Mutating a minibinder against a microsporidian endonuclease III homolog

The target is an endonuclease III homolog from Microsporidia, possibly a single domain of it: MGSASGEEREGPLGLYLEIKMQRKDIVSPVDTMGCSITPSCRTEEERRFHILVSLLLSSQTKDEVTYEAMARLRKLLPESAATDGEARGGLTIERVANSDVKHINECIKKVGFHNRKAANLKKIAEILREKGLPREMKDLISLPGIGNKMALLYMSHACNRTVGISVDTHVHRISNRIGLVRTRDVESTRRELERVVPRKEWKTINNILVGFGQTICVAKRPRCEECCIRGRCPSSLF

The starting binder is: MEGLTPDERALFERLLSKMANPRGFMELLLRAHPAYYEGFDLAVAKHAARHGFSPEETARLQRIVRKIREAANQ

Every structure and effect described here comes from computational prediction, and none is measured.

Variant 1. Asn21→Ser and Phe25→Trp are made in the starting binder, the first incumbent, or best design so far. Asn21, in a loop, lies against target Ile26 and hydrogen-bonds to the backbone of target Val27, while Phe25, in helix 2, touches that same valine. When it comes to this pair, predicted binding gets far worse. The binder can no longer be placed reliably on the target. Serine may be too short for the hydrogen bond, or tryptophan too bulky, but the effects cannot be separated.

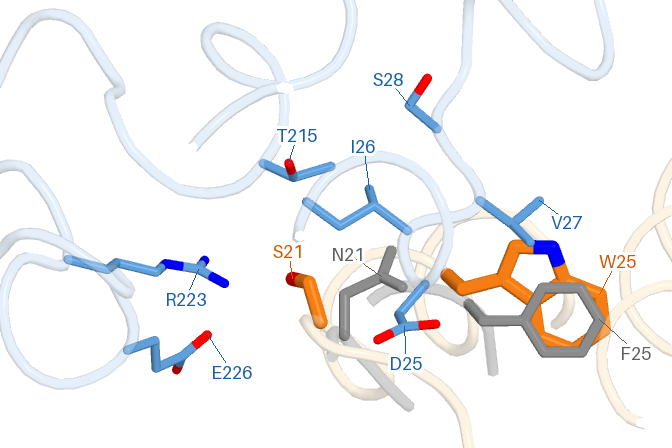
Asn21→Ser and Phe25→Trp near target Asp25, Ile26, Val27 and Ser28, with old side chains in gray, new ones in orange and target residues in blue. Here and below, any dashes link polar atoms that lie close in one sampled model; a bond that most other predictions lack is treated as absent in the text.

Variant 2. Met19→Ala shortens a binder loop residue that grazes target Asp25 and Val27. If tested, it is expected to come out behind the incumbent. Alanine no longer reaches the valine, and binder His47 loses target Asp25, although binder Leu28 gains target Val27 and Ser28. Methionine probably supplies useful nonpolar cover for the valine.

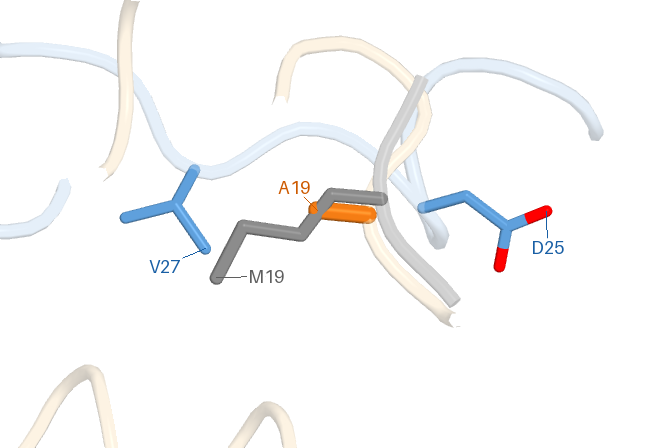
Met19→Ala beside target Asp25 and Val27.

Variant 3. Met19→Trp enlarges the same loop residue, at the edge of target Asp25 and Val27. Engineered into the incumbent, the mutation is predicted to loosen binding greatly. No dependable bound arrangement emerges, which suggests that a rigid double ring cannot fit where flexible methionine does.

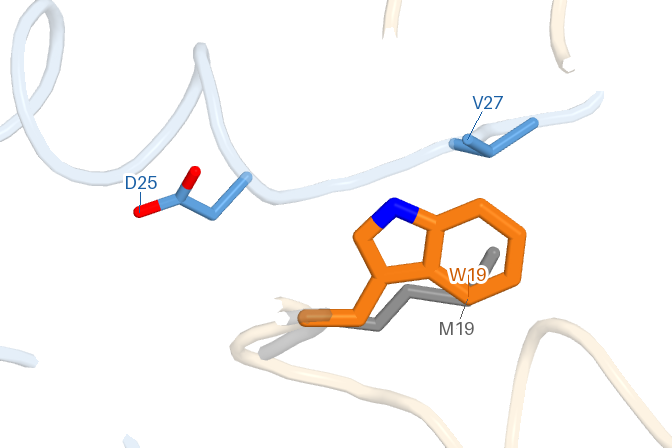
Met19→Trp beside target Asp25 and Val27.

Variant 4. Lys18→Arg is paired with Arg31→His. Binder Lys18, in helix 1, brushes target Asp25, and binder Arg31, in helix 2, forms a salt bridge with target Glu64. After these mutations, the computed affinity is about the same, and the incumbent stays. Arg18 keeps the marginal contact, while His31 makes no lasting one. The salt bridge appears dispensable, unless the other mutation offsets its loss.

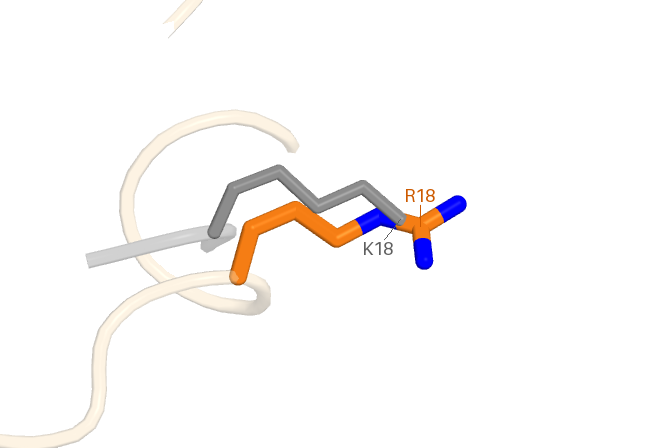
Lys18→Arg, with no target residue near enough to be drawn.

Variant 5. His33→Lys alters a binder loop residue that only just reaches target Glu68. Predicted affinity is improved over the incumbent, and this variant takes its place. Lys33 forms a salt bridge with the glutamate. Longer than histidine and more reliably positive, lysine is probably the better partner for this carboxylate.

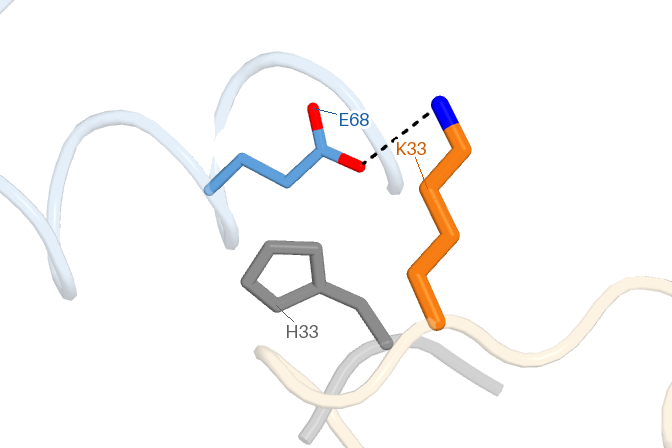
His33→Lys beside target Glu68.

Variant 6. Tyr36→Phe removes the hydroxyl from a ring in binder helix 3 that rests on target Met33, Glu64, Tyr67 and Glu68. For this variant, the modelled interface binds about as well as before, so the incumbent keeps tyrosine. Phenylalanine touches the same residues, suggesting that the ring does most of the work.

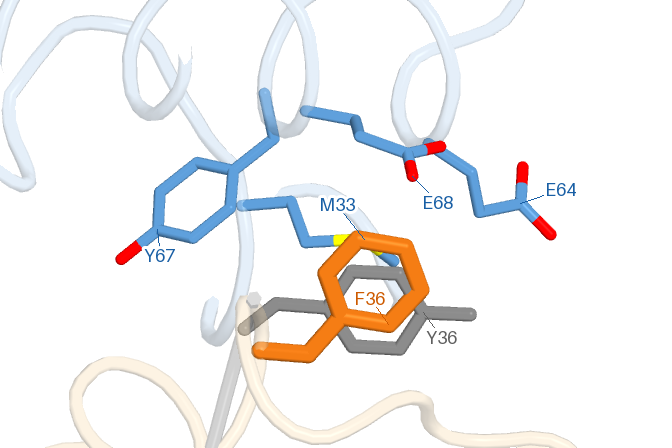
Tyr36→Phe among target Met33, Glu64, Tyr67 and Glu68.

Variant 7. Ala35→Lys lengthens a residue of binder helix 3 that skims target Tyr67, Glu68 and Ala71. With this mutation, predicted binding gets much worse. Lys35 finds no stable partner, and binder Lys33 loses its salt bridge to target Glu68. A second long, positive side chain may crowd or repel the first.

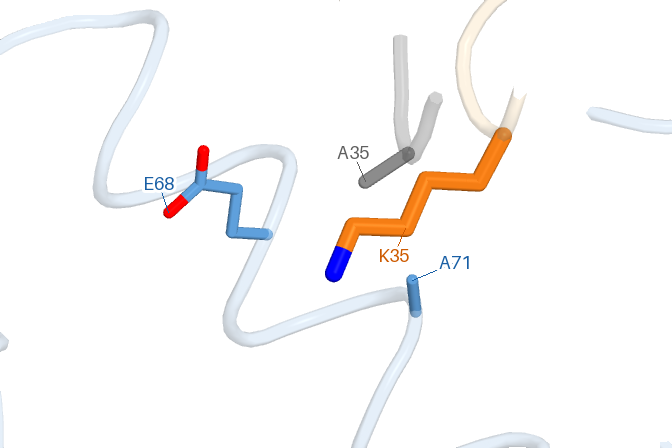
Ala35→Lys near target Glu68 and Ala71.

Variant 8. His47→Leu comes with Val65→Ala. Binder His47, in helix 3, lies against target Asp25 and Val27, whereas binder Val65, in helix 4, has no persistent target contact. If tested, the pair is expected to come out ahead of the incumbent, and both mutations are carried forward. Leu47 only grazes target Lys24, Asp25 and Val27, and Ala65 stays out of the interface. Binder Ala20 now touches target Ile26, and binder Arg50 gains a salt bridge to target Asp25, though it also nears the positive target Lys24. Removing histidine may free the aspartate to pair with arginine, but neither mutation can be credited alone.

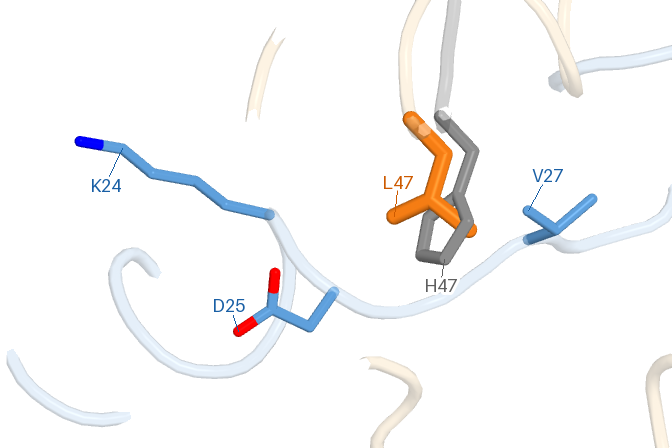
His47→Leu near target Lys24, Asp25 and Val27.

Variant 9. Tyr36→Leu and Leu47→Glu both fall in binder helix 3. Tyr36 rests on target Met33, Glu64, Tyr67 and Glu68, hydrogen-bonding to the last, while Leu47 brushes target Lys24, Asp25 and Val27. Built into the incumbent, the mutations loosen predicted binding sharply. The binder's position on the target becomes uncertain. Losing the flat ring, placing a negative charge near target Asp25, or both could be responsible.

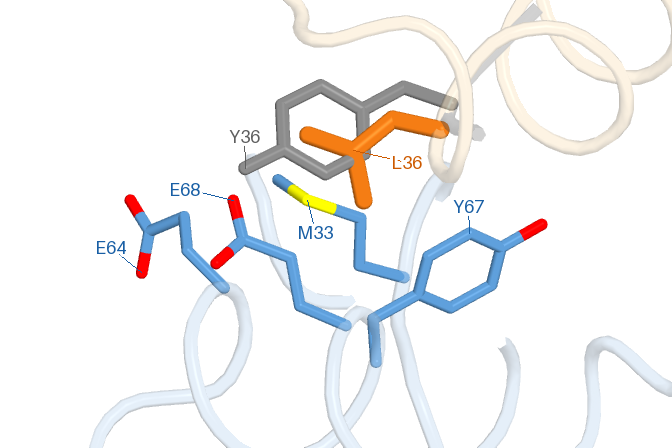
Tyr36→Leu among target Met33, Glu64, Tyr67 and Glu68.

Variant 10. Tyr36→Phe is combined with Arg69→Met. Binder Tyr36 has the contacts just described, and binder Arg69, in helix 4, has no regular partner on the target. After the two mutations, predicted affinity is higher, and the variant becomes the incumbent. Phe36 keeps the ring's packing without the hydrogen bond, and Met69 remains outside the interface. Binder Met19 and Ala43 settle against target Val27, and binder Lys33 against target Glu68. Since Tyr36→Phe alone changes little in variant 6, the gain may involve Met69, but the background also differs, so the cause remains open.

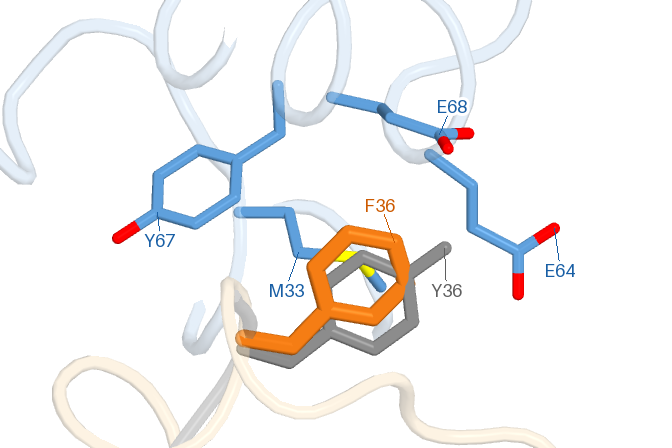
Tyr36→Phe with target Met33, Glu64, Tyr67 and Glu68.

Variant 11. Met19→Leu accompanies Arg50→Met. Binder Met19 covers target Val27, while binder Arg50, in helix 3, lies along target Lys24 and forms a salt bridge with target Asp25. Computed affinity is greatly diminished versus the incumbent. Met50 keeps the lysine contact but cannot form the salt bridge, and Leu19 merely grazes the aspartate. Binder Ala20 and Asn21 lose target Ile26, and the asparagine's hydrogen bond to target Val27 disappears. The missing charge and a loop unsettled by branched leucine are both plausible causes.

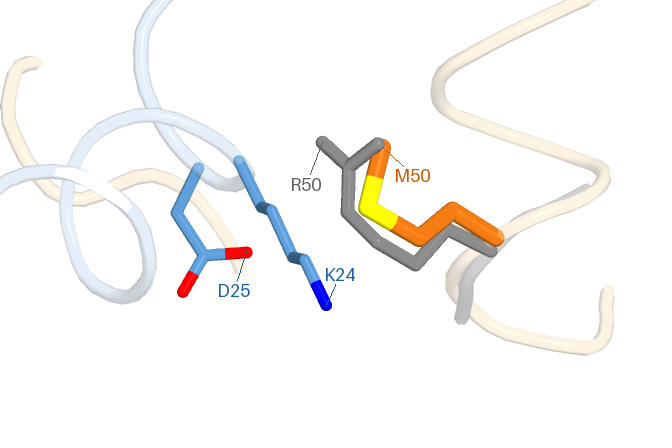
Arg50→Met beside target Lys24 and Asp25.

Variant 12. Ala43→Trp replaces a small side chain of binder helix 3 that sits against target Val27. For this variant, the modelled interface binds far worse. Tryptophan reaches target Ile26, Val27, Asp31 and Thr32, and binder Leu28 also meets the valine, but binder Ala20 loses target Gln22. The large ring may wedge apart closely fitting surfaces, so touching more residues need not mean a better fit.

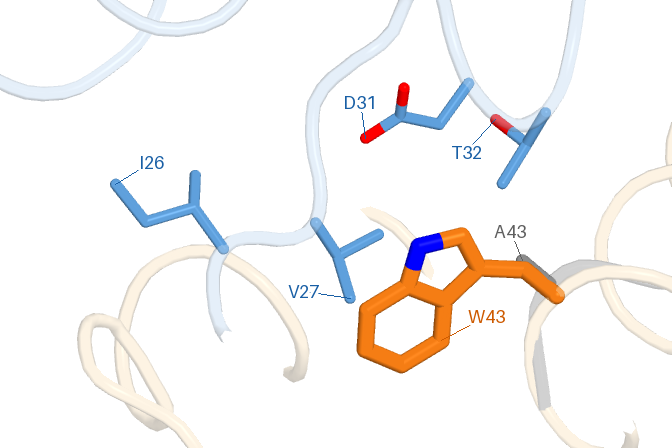
Ala43→Trp near target Ile26, Val27, Asp31 and Thr32.

Variant 13. Ala20→Trp changes a binder loop residue that touches target Gln22, Asp25 and Ile26 and shares a backbone-to-backbone hydrogen bond with the aspartate. When it comes to this mutation, predicted binding gets much worse. Tryptophan retains all these contacts, so they do not explain the result. Its bulk may strain the loop.

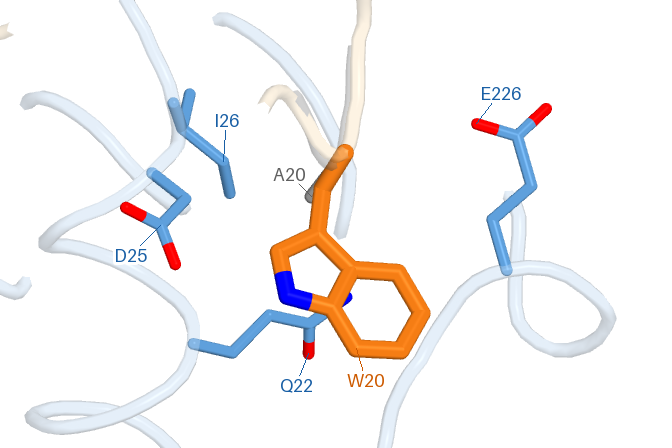
Ala20→Trp near target Gln22, Asp25, Ile26 and Glu226.

Variant 14. Phe36→Ile and Phe40→Met replace two rings in binder helix 3. The first rests on target Met33, Glu64, Tyr67 and Glu68, the second on target Thr32. If tested, the pair is expected to fall behind the incumbent. Met40 still touches the threonine, but Ile36 loses both glutamates, and binder Lys33 loses its packing and salt bridge with target Glu68. This pattern suggests that position 36 needs a broad aromatic face, although an effect of Met40 cannot be excluded.

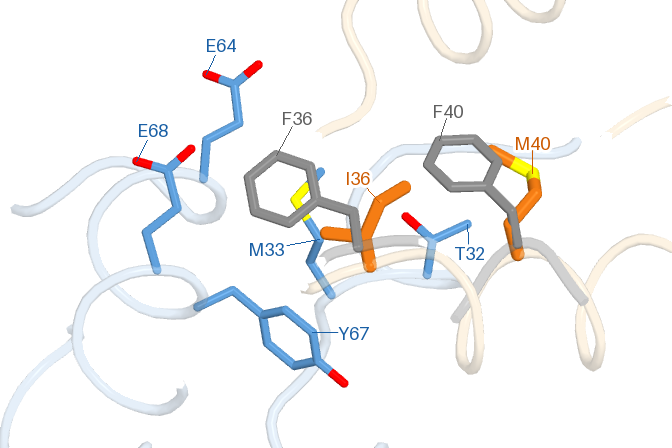
Phe36→Ile and Phe40→Met with target Thr32, Met33, Glu64, Tyr67 and Glu68.

Variant 15. Ala20→Arg puts a long, charged side chain at the binder position touching target Gln22, Asp25 and Ile26. Engineered into the incumbent, it loosens predicted binding. Arginine preserves alanine's contacts and adds a hydrogen bond to the backbone of target Glu226, so the contacts again offer no explanation. Taken with the larger setback for tryptophan, the result suggests a preference for a small residue.

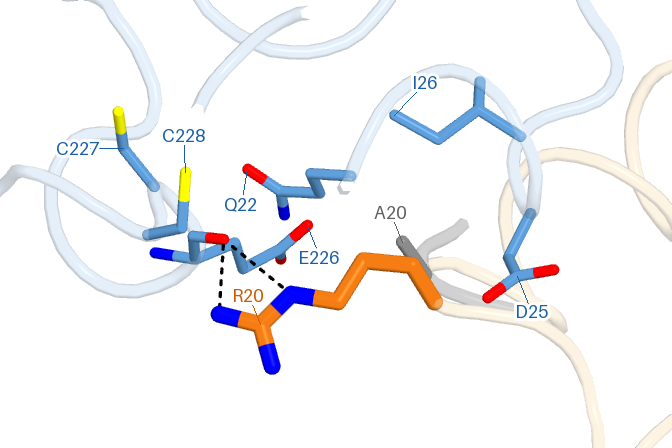
Ala20→Arg near target Gln22, Asp25, Ile26 and Glu226.

Variant 16. Met19→Lys introduces a charge where the binder loop covers target Val27. After this mutation, the computed affinity is far lower. Lysine only skims target Asp25 and Val27. Binder Leu28 gains contact with the valine, but binder Asn21 loses its hydrogen bond to that residue's backbone. As every variant replacing Met19 fares worse, the site seems to favor a side chain that is long, unbranched and nonpolar.

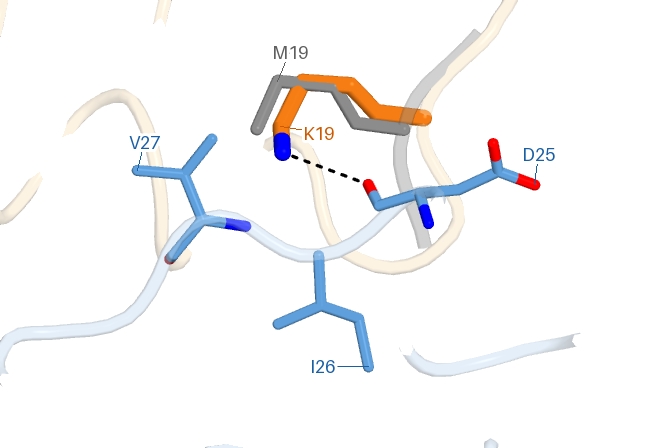
Met19→Lys beside target Asp25, Ile26 and Val27.

Variant 17. Leu28→Gly is paired with Ala43→His. Binder Leu28, in helix 2, lies against target Ser28 and Pro29, and binder Ala43 against target Val27. Predicted affinity is sharply diminished versus the incumbent. No trustworthy complex is obtained. Glycine removes the side chain and may weaken the helix, while histidine may crowd position 43 as tryptophan seems to, and either could account for the loss.

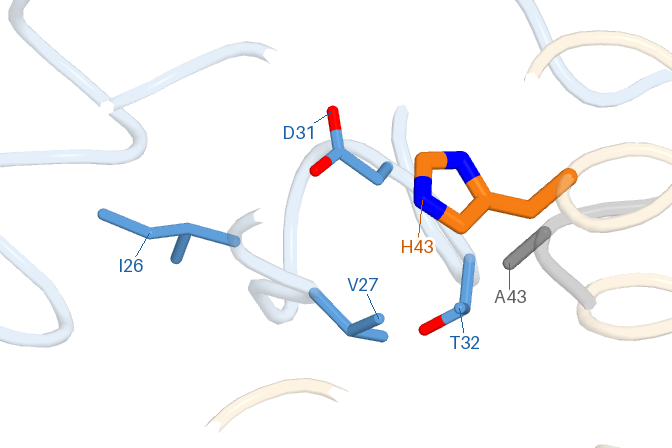
Ala43→His near target Ile26, Val27, Asp31 and Thr32.

The best design overall is variant 10, which carries His33→Lys, Tyr36→Phe, His47→Leu, Val65→Ala and Arg69→Met. Its interface is modelled with confidence, and it is predicted to bind far better than the starting binder.

Its sequence is: MEGLTPDERALFERLLSKMANPRGFMELLLRAKPAFYEGFDLAVAKLAARHGFSPEETARLQRIARKIMEAANQ

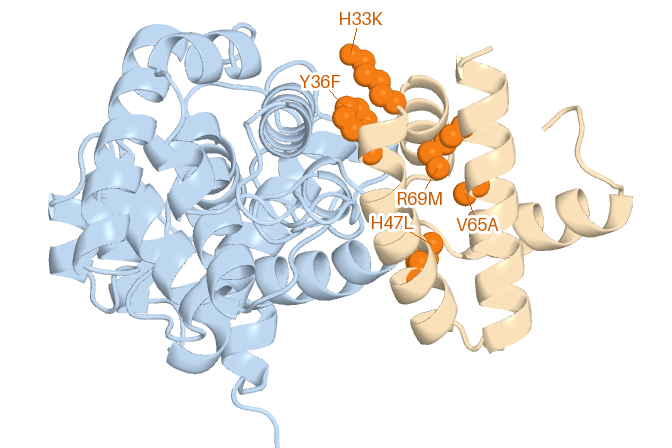
The whole final complex, with the target in pale blue, the binder in pale orange and side chains that differ from the start as orange spheres.

The predictions favor a binder that fits closely around the target stretch from Gln22 to Pro29. In the binder loop, this means flexible, nonpolar Met19, small Ala20, and Asn21 to hydrogen-bond with the target backbone. Binder Phe25 and small Ala43 help enclose target Val27, and binder Leu28 covers target Pro29. Binder Arg50 and His51 give target Asp25 polar partners, with neutral Leu47 of the binder nearby. Support for binder positions 21, 25, 28, 47 and 50 comes only from paired mutations, and position 51 is untested.

At the patch formed by target Met33, Glu64, Tyr67 and Glu68, the predictions favor phenylalanine or tyrosine at binder position 36, lysine at 33 to pair with target Glu68, and alanine at 35. The salt bridge from binder Arg31 appears less important. Across the binder, they disfavor replacing Met19, adding bulk at 20 or 43, and placing lysine at 35, as well as combinations that remove the ring at 36 or the charge at 50.